Minibinder swaps against a BPL/LPL catalytic domain-containing protein

The target was a BPL/LPL catalytic domain-containing protein from Oceanospirillaceae.

Target sequence: MNSLTISGRSRIAKIKRNTPVEISAGLELEQTLLDQVLSGRVQCGYALWRSKQALVVPKSATNRSNFQAASDYCAEQGWPVVIRSTGGELTPQSEGFINLTMAIKCKKGQMSIRDSYRVICNAILGWLSDNGIQGECASIEGAFCDGDFNVVVGGQKLAGTAQRWKKITNPLARTDDRDMALLMHAVILCDGDLPAMWNISNRFYEKCQLNPFIVEGKHISLAQLMNKSGESFVLKSLDGLDAYLNRYIDKYI

Starting binder sequence: MFKERLEKLLKILKERKESPEFRKKFAYQSYSDRNLSNPAHRESALEEAEEQLLDWAEDEEDVNMFAEKYGLDLVIEVIEKLLKELE

Structure prediction before any mutation:
């Protein structure tokens, strides 16, 4: 109950986990948040969590003939490979990274695809701006998730984002057949060993007989931007982001 | 039936593909040609689109949301793949 708060402000859910969890527990937090929207218990919500170091890969990666060897190699290097049941791209995880999950009830056609990604991008950008950091939502070639909607500072990726839709079918939660849940996720590079992250990701691709594409120097951490480091910095960053999100989420009531 | 649903959706998408207004409406997508030229990214996009389609796609408006995100051609490819697997 203390880590899942339902606010009287249109029933908002909030989850925060300061201690790194297993990837599976983090994915369960995301599903819990989504289920609150799908059931009609809340209108919107967010979860902040950290995970133990790992490479999270989609199920399709297991079809590569060299997958087991690539996985064993990465695990021996301190990057166990965890298979995600949902699609998406290889996502490196570290105890210095902050995961932000957001879920919002909306209507079909309410937001363009660009608008939907900007929900989570703007949350991070606003928080960065409050800390004197100017970023943008942009594509960036050579980063670990080569999509169009990254949080970029000075030409370097600070956070990757993803979104997906889910139809609301529960009659207690829906008002018509147009109700949807928007689920969003960001990995924020708060602290950590970024060269280790991109090197192990490239080694995974190489071991799977794919061309590595991650370019040196295309990532930056909040720690680097603020000349800070360490566990206390990550925890203070979590607290600051939580405070920002508590205000920001009111926009989606 | 699942197979019949996919056949109906594929027919709709192929007919829509011939419409300049539909193509203009869905000109933007999160998986650009730049991203899809990389085999690993392409594989990931196909898998994600398949999962979303299997999870909740039921009608034309649902597949329009998929086409907006993944692009019309990739969604058509996913549906054709699924139908071939059902033969």
């Amino acid at each position: 109950m203390n880590s899942l708060t339902i606010s009287g402000r249109s029933r908002i859910a909030k989850i925060k986990r300061n201690t790194p969890v297993e990837i599976s527990a983090g994915l369960e937090l995301e599903q819990t948040l989504l289920d609150q929207v799908l059931s009609g218990r809340v209108q919107c919500g967010y979860a902040l969590w950290r995970s133990k170091q790992a490479l999270v890969v989609p199920k399709s990666a297991t079809n590569r003939s060299n997958f087991q060897a690539a996985s064993d190699y990465c695990a021996e290097q301190g990057w166990p490979v965890v298979i995600r049941s949902t699609g998406g791209e290889l996502t490196p995880q570290s105890e210095g990274f902050i995961n932000l999950t957001m879920a919002i009830k909306c209507k079909k056609g309410q937001m363009s695809i660009r608008d939907s990604y900007r929900v989570i991008c703007n949350a991070i950008l606003g928080w960065l701006s409050d800390n004197g950091i100017q970023g943008e939502c942009a594509s960036i070639e050579g980063a670990f998730c080569d999509g169009d909607f990254n949080v970029v500072v000075g030409g370097q990726k600070l956070a990757g984002t993803a979104q997906r839709w889910k139809k609301i079918t529960n009659p207690l939660a829906r008002t018509d057949d147009r109700d949807m849940a928007l689920l969003m996720h960001a990995v924020i590079l708060c602290d950590g060993d970024l060269p280790a992250m991109w090197n192990i990701s490239n080694r995974f691709y190489e071991k799977c007989q794919l061309n590595p594409f991650i370019v040196e120097g295309k990532h930056i951490s909040l720690a680097q931007l603020m000349n800070k480091s360490g566990e206390s910095f990550v925890l203070k960053s979590l607290d600051g982001l939580d405070a920002y999100l508590n205000r920001y989420i009111d926009k989606y009531i | 039936m699942f197979k019949e649903r996919l056949e109906k959706l594929l027919k709709i998408l192929k007919e829509r593909k011939e419409s300049p207004e539909f193509r203009k409406k869905f000109a933007y997508q999160s998986y650009s040609d730049r991203n899809l030229s990389n085999p690993a990214h392409r594989e990931s996009a196909l898998e994600e689109a398949e999962e979303q389609l299997l999870d909740w796609a039921e009608d034309e408006e649902d597949v329009n949301m998929f086409a907006e995100k993944y692009g019309l051609d990739l969604v058509i490819e996913v549906i054709e793949k699924l139908l071939k697997e059902l033969e």

Every structure and outcome here was computed, and none was measured in an assay.

With S44G, the modelled interface was plausibly more stable. Binder S44, in helix 4, had rested against target G88 and hydrogen-bonded to its backbone, whereas glycine made a backbone-to-backbone bond there. Removing the side chain probably let the helix sit closer to this glycine-rich target loop. The candidate became the current lead.

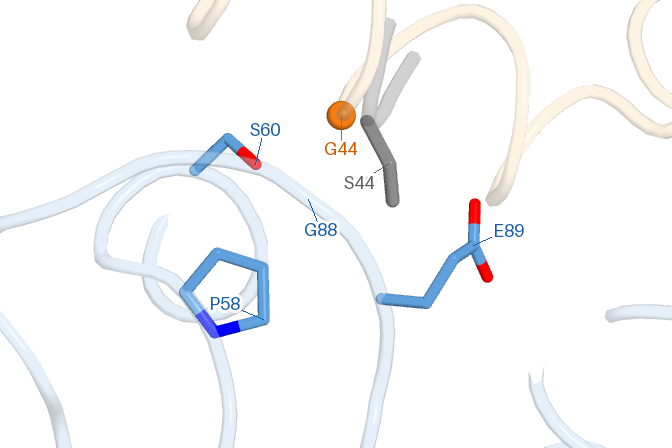
S44G near target P58, S60, G88 and E89, with the old side chain gray, the new one orange and target residues blue. Dashes in these pictures mark polar contacts in a single prediction; the discussion ignores those that don't recur across predictions.

E47S made for an essentially unchanged binder in the prediction. Binder E47 had touched target S60 and G87 and hydrogen-bonded to both the side chain and backbone of S60. Serine only grazed S60, and binder E51 lost its bond to target G87. The contacts did not explain why these losses cost so little. The current lead kept E47.

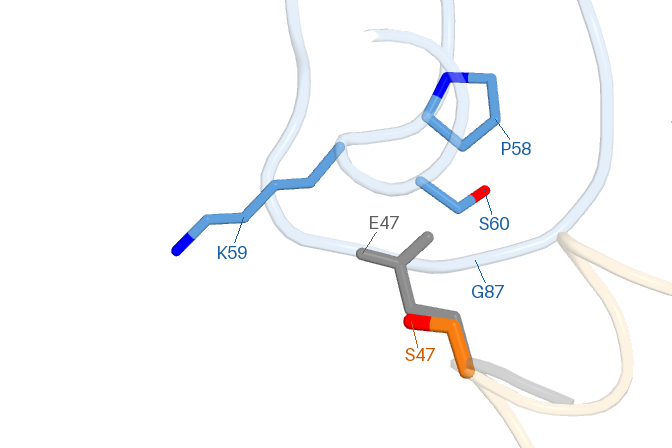
E47S near target P58, K59, S60 and G87.

Swapped into the current lead, E43D, E58T and E68R impaired predicted binding. Binder D43 kept the salt bridge to target R64 but no longer reached S60. T58 gave up the salt bridge to target K167, and R68 lost the glutamate's hydrogen bond to the backbone of target I113. Removing acids that faced a basic surface may have hurt, though no swap could be blamed individually.

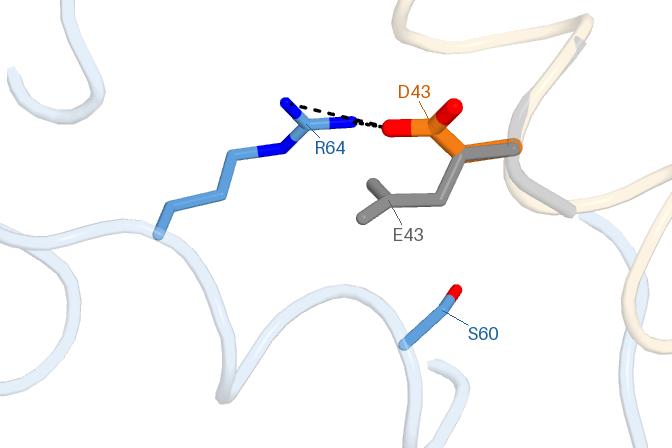
E43D near target S60 and R64.

After E51S, the modelled interface was plausibly as stable as before. Binder E51 had lain against target T86 and bonded to the backbone of G87, while serine found no lasting partner. Binder E48 picked up the bond to G87, which may have compensated. The current lead stayed as it was.

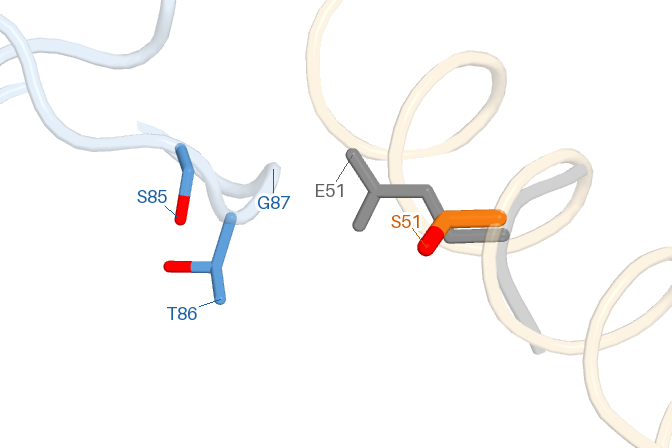
E51S near target S85, T86 and G87.

Q52I with D62S made for a worse predicted binder. Binder Q52 had leaned on target R164 and hydrogen-bonded to the backbone of W165. Isoleucine, whose side chain cannot form such a bond, made no steady contact. In helix 5, S62 reduced a salt bridge with target K108 to a hydrogen bond, although binder D59 gained a bridge to that lysine. Either swap could have caused the decline.

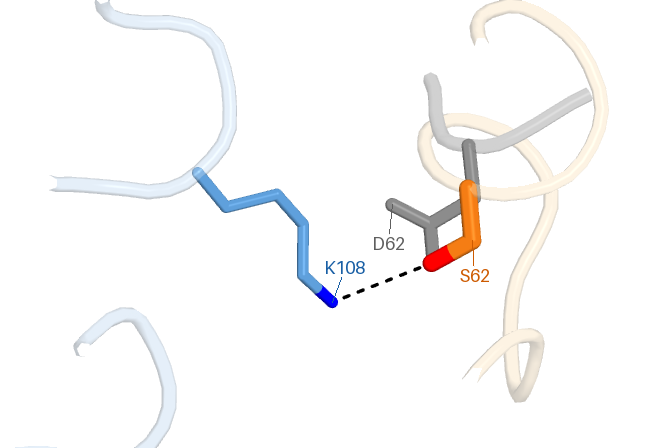
D62S near target K108.

Introducing E61L did not appreciably alter predicted binding. Binder E61 had only brushed target G109, and leucine was similarly distant from K108, G109 and R178. The position seemed too peripheral for a hydrophobic side chain to bury much surface, and the swap was not kept.

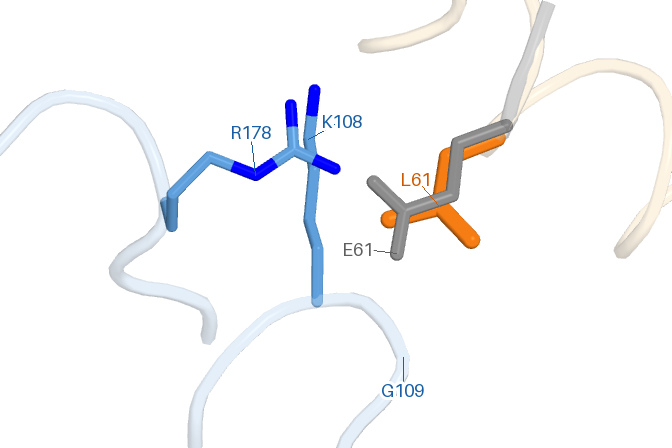
E61L near target K108, G109 and R178.

With D55Y and E68R, the modelled interface was plausibly far less stable. Binder D55 had formed a salt bridge with target K166 and a hydrogen bond to the backbone of K167. The bulky, uncharged tyrosine kept neither, and R68 again lost the bond to target I113. A small acid probably suited this lysine-bearing strand better, but the cost of D55Y could not be separated from that of E68R.

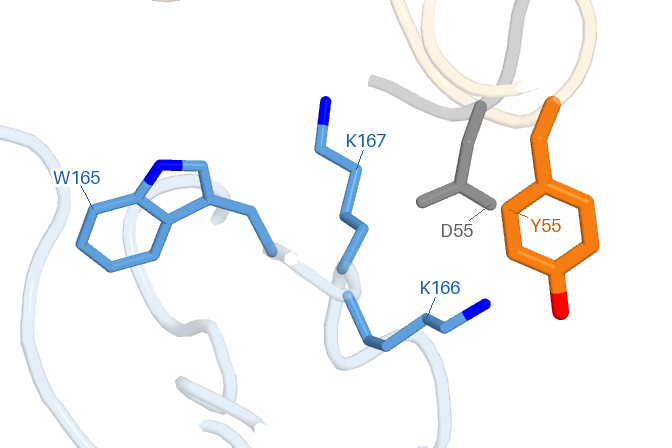
D55Y near target W165, K166 and K167.

D62E with K69D made for a worse binder in the model. The longer E62 kept the salt bridge to target K108 and added one to K167. Binder K69 had hydrogen-bonded to the side chain and backbone of target Q163, but aspartate bonded to Y117 instead, and binder E68 lost its bond to I113. Losing the lysine's reach to Q163 was a possible cause, though neither swap was tried alone.

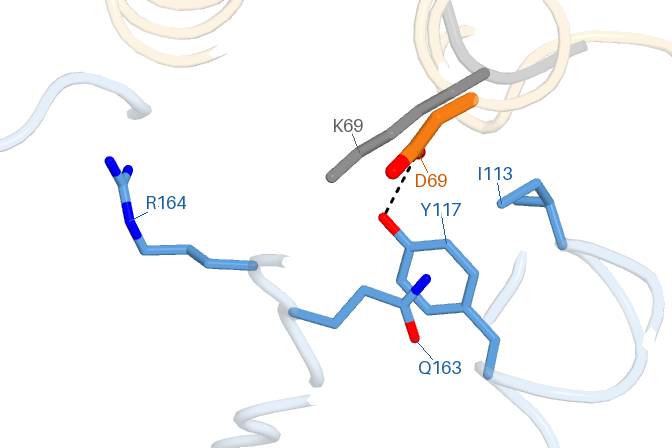
K69D near target I113, Y117, Q163 and R164.

Placed in the current lead, G44S and D62E severely impaired predicted binding. The restored binder serine touched target E89 but lost the backbone pairing with G88, while E62 again bridged K108 and K167. Given the earlier gain from S44G alone, the serine probably accounted for part of the drop. D62E may also have contributed despite its extra salt bridge.

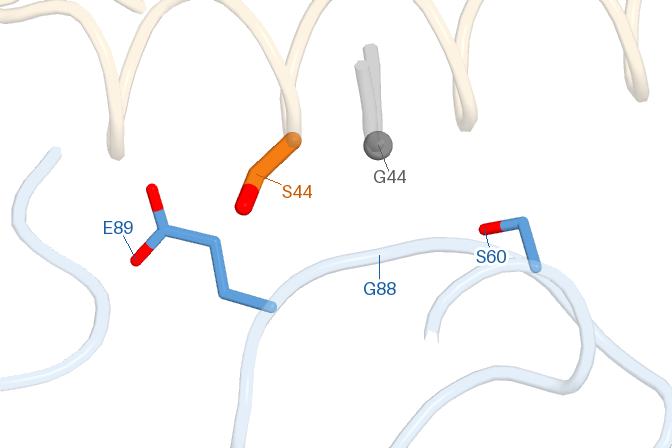
G44S near target S60, G88 and E89.

After P39V, the modelled interface was plausibly about as stable as before. Binder P39, early in helix 4, had scarcely reached target L210, and valine settled against it. That hydrophobic match may have been offset elsewhere, since binder D55 lost its bond to target K167. The current lead retained proline.

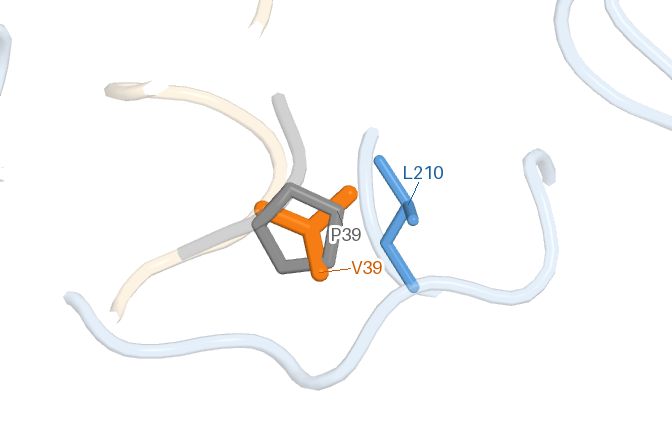
P39V near target L210.

N35R, N38V and E68W together made for a worse predicted binder. Binder R35 kept the bond to the backbone of target D146 and added a salt bridge to E89. V38 rested against target F213, and W68 exchanged the bond to I113 for contact with R114 and F149. However, binder G44 and D55 lost their bonds to the target backbone, so the new contacts may have come at the expense of helix 4's fit.

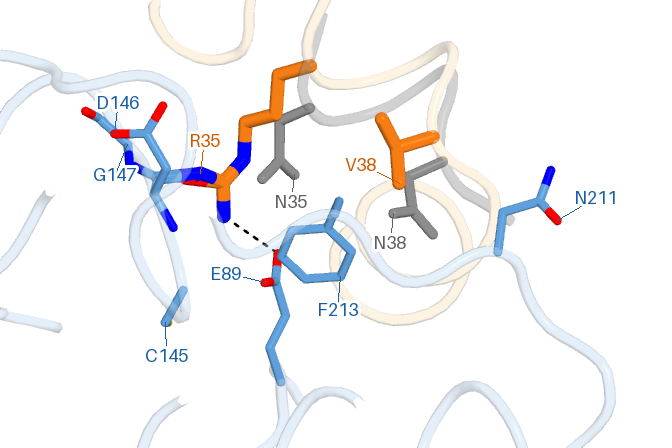
N35R and N38V near target E89, C145, D146, G147, N211 and F213.

Swapped into the current lead, D33N and F66L boosted predicted binding. Neither binder position, in helices 3 and 5 respectively, held a steady target contact before or after. Elsewhere, the backbone of binder W56 gained a bond to target K108, while binder E68 lost its bond to I113. The contacts offered no clear explanation, though an indirect effect on how the helices sat was possible. Both swaps were carried forward.

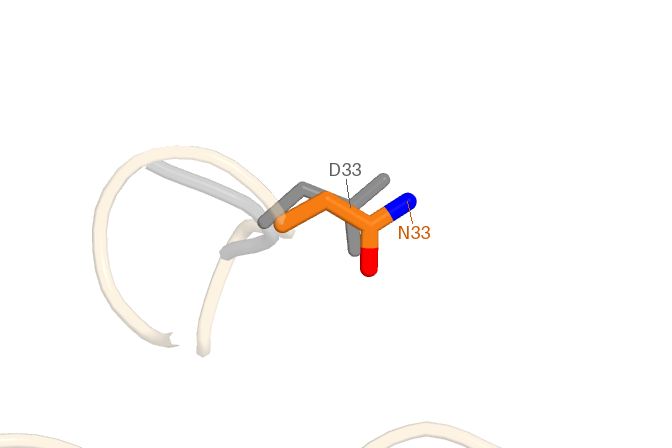
D33N, with no target residue close enough to be drawn.

With E48A and Q52L, the modelled interface was plausibly much less stable. Binder A48 nearly lost the glutamate's contact with target G87. L52 touched target W165 but gave up the bond to its backbone and the contact with R164. The binder shifted on the target, and its R34 and N35 let go of target D146. As with Q52I, a hydrophobic residue at 52 accompanied a decline, suggesting that glutamine's polar tip mattered, although E48A confounded the comparison.

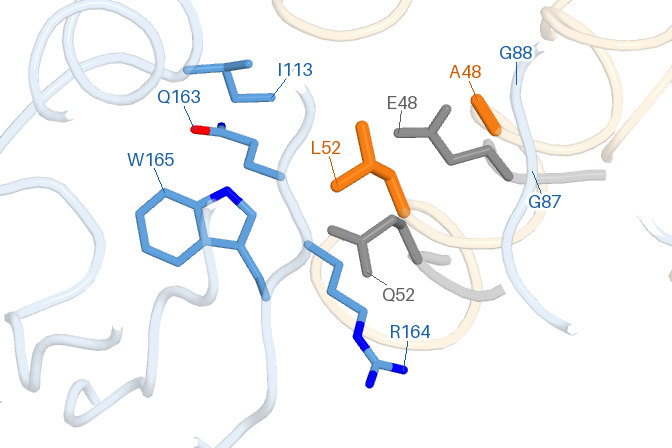
Q52L and E48A near target G87, G88, I113, Q163, R164 and W165.

S30V, E48D and E51S made for a better predicted binder. Binder S30 had only skimmed the target, whereas valine nestled against Y117 and F149 and paired its backbone with D148. Neighboring binder Y31 gained a hydrogen bond to target Y117. Binder D48 stayed against target G87 and formed a salt bridge with R164, and S51 traded T86 and G87 for a hydrogen bond to the same arginine. E51S alone had been neutral in an earlier lead, so the gain probably depended on one or both of its companions. This candidate became the current lead.

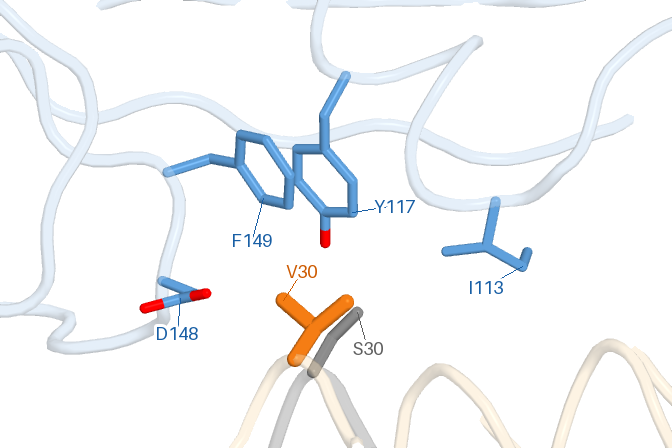
S30V near target I113, Y117, D148 and F149.

Added to the current lead, E43D, E47D and K69R sharply impaired predicted binding. Binder D43 lost the salt bridge to target R64. D47 still bonded to the side chain of target S60 but no longer reached its backbone or K59. R69, like D69 earlier, bonded to target Y117 instead of Q163, and binder Y31 lost its own bond to Y117. Every charge was conserved, so length and shape were the likely issue, although the tolerance of E47S argued against blaming position 47's lost contacts alone.

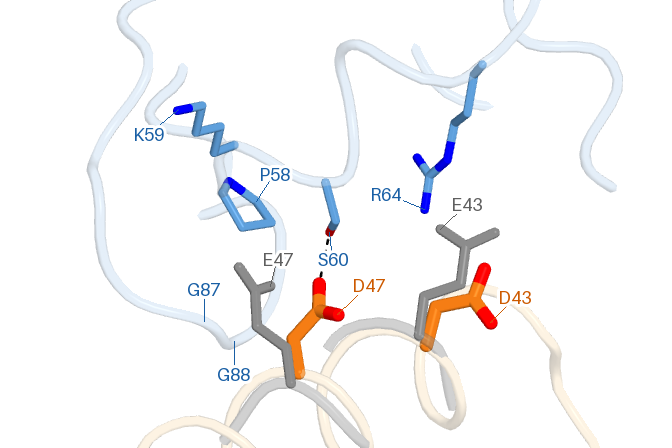
E47D and E43D near target P58, K59, S60, R64, G87 and G88.

After N38T, the modelled interface was plausibly less stable. Binder N38, in the loop before helix 4, had only a glancing contact with target F213, and threonine had no steady one. Farther away, binder Y28 and V30 both lost their hydrogen bonds to target D148. The branched side chain may have reshaped the loop and displaced the preceding segment. The current lead kept N38.

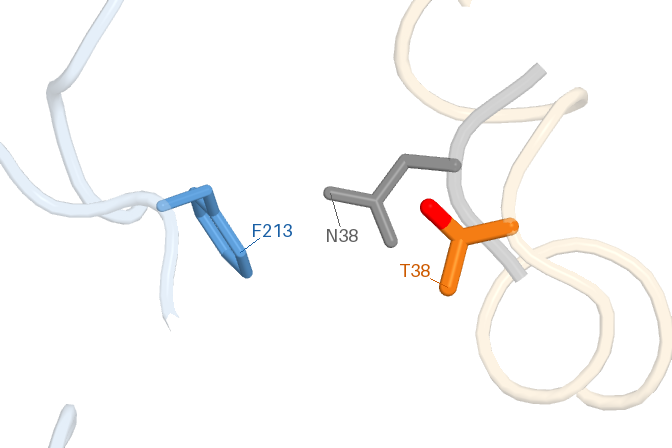
N38T near target F213.

The best design overall carried S30V, D33N, S44G, E48D, E51S and F66L. It was predicted to bind far better than the starting design, with a confidently modelled interface.

Final binder sequence: MFKERLEKLLKILKERKESPEFRKKFAYQVYSNRNLSNPAHREGALEDAESQLLDWAEDEEDVNMLAEKYGLDLVIEVIEKLLKELE

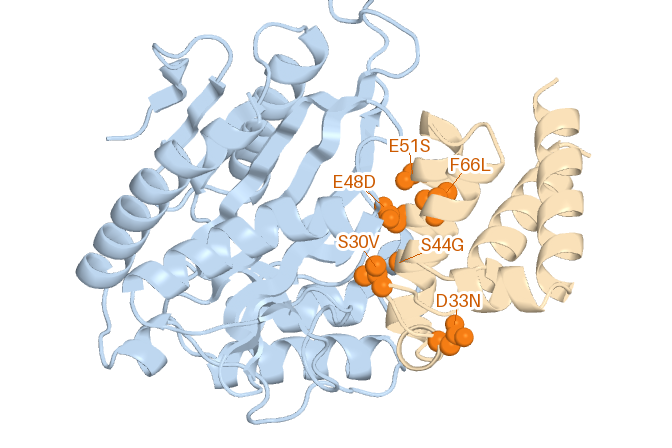
The final complex, with the target pale blue, the binder pale orange and the side chains that differ from the start shown as orange spheres.

The predictions favored a binder whose helix 4 lay close to target G87 and G88, with glycine at binder position 44 as the only gain traced to a single swap. Along the target's basic strand, they favored D48 and S51 facing R164, Q52 bonding to the W165 backbone, and D55 and E58 pairing with K166 and K167. Binder W56 and M65 supplied hydrophobic cover for target W165, though neither was varied. Around this core, the best design used V30 against target Y117 and F149, Y28 and Y31 bonding to D148 and Y117, E43 reaching R64, D62 pairing with K108, and K69 bonding to Q163. Binder positions 39, 47 and 61 tolerated the single swaps tried.

The predictions disfavored serine at binder position 44 and threonine at 38. Less certainly, because these came in combinations, they disfavored hydrophobic residues at 52, tyrosine at 55, arginine or tryptophan at 68, aspartate at 43, and replacement of D62 or K69. Conserving a charge or adding a salt bridge was no guarantee of better predicted binding, and the favored designs were generally those that preserved close hydrogen bonding to the target backbone.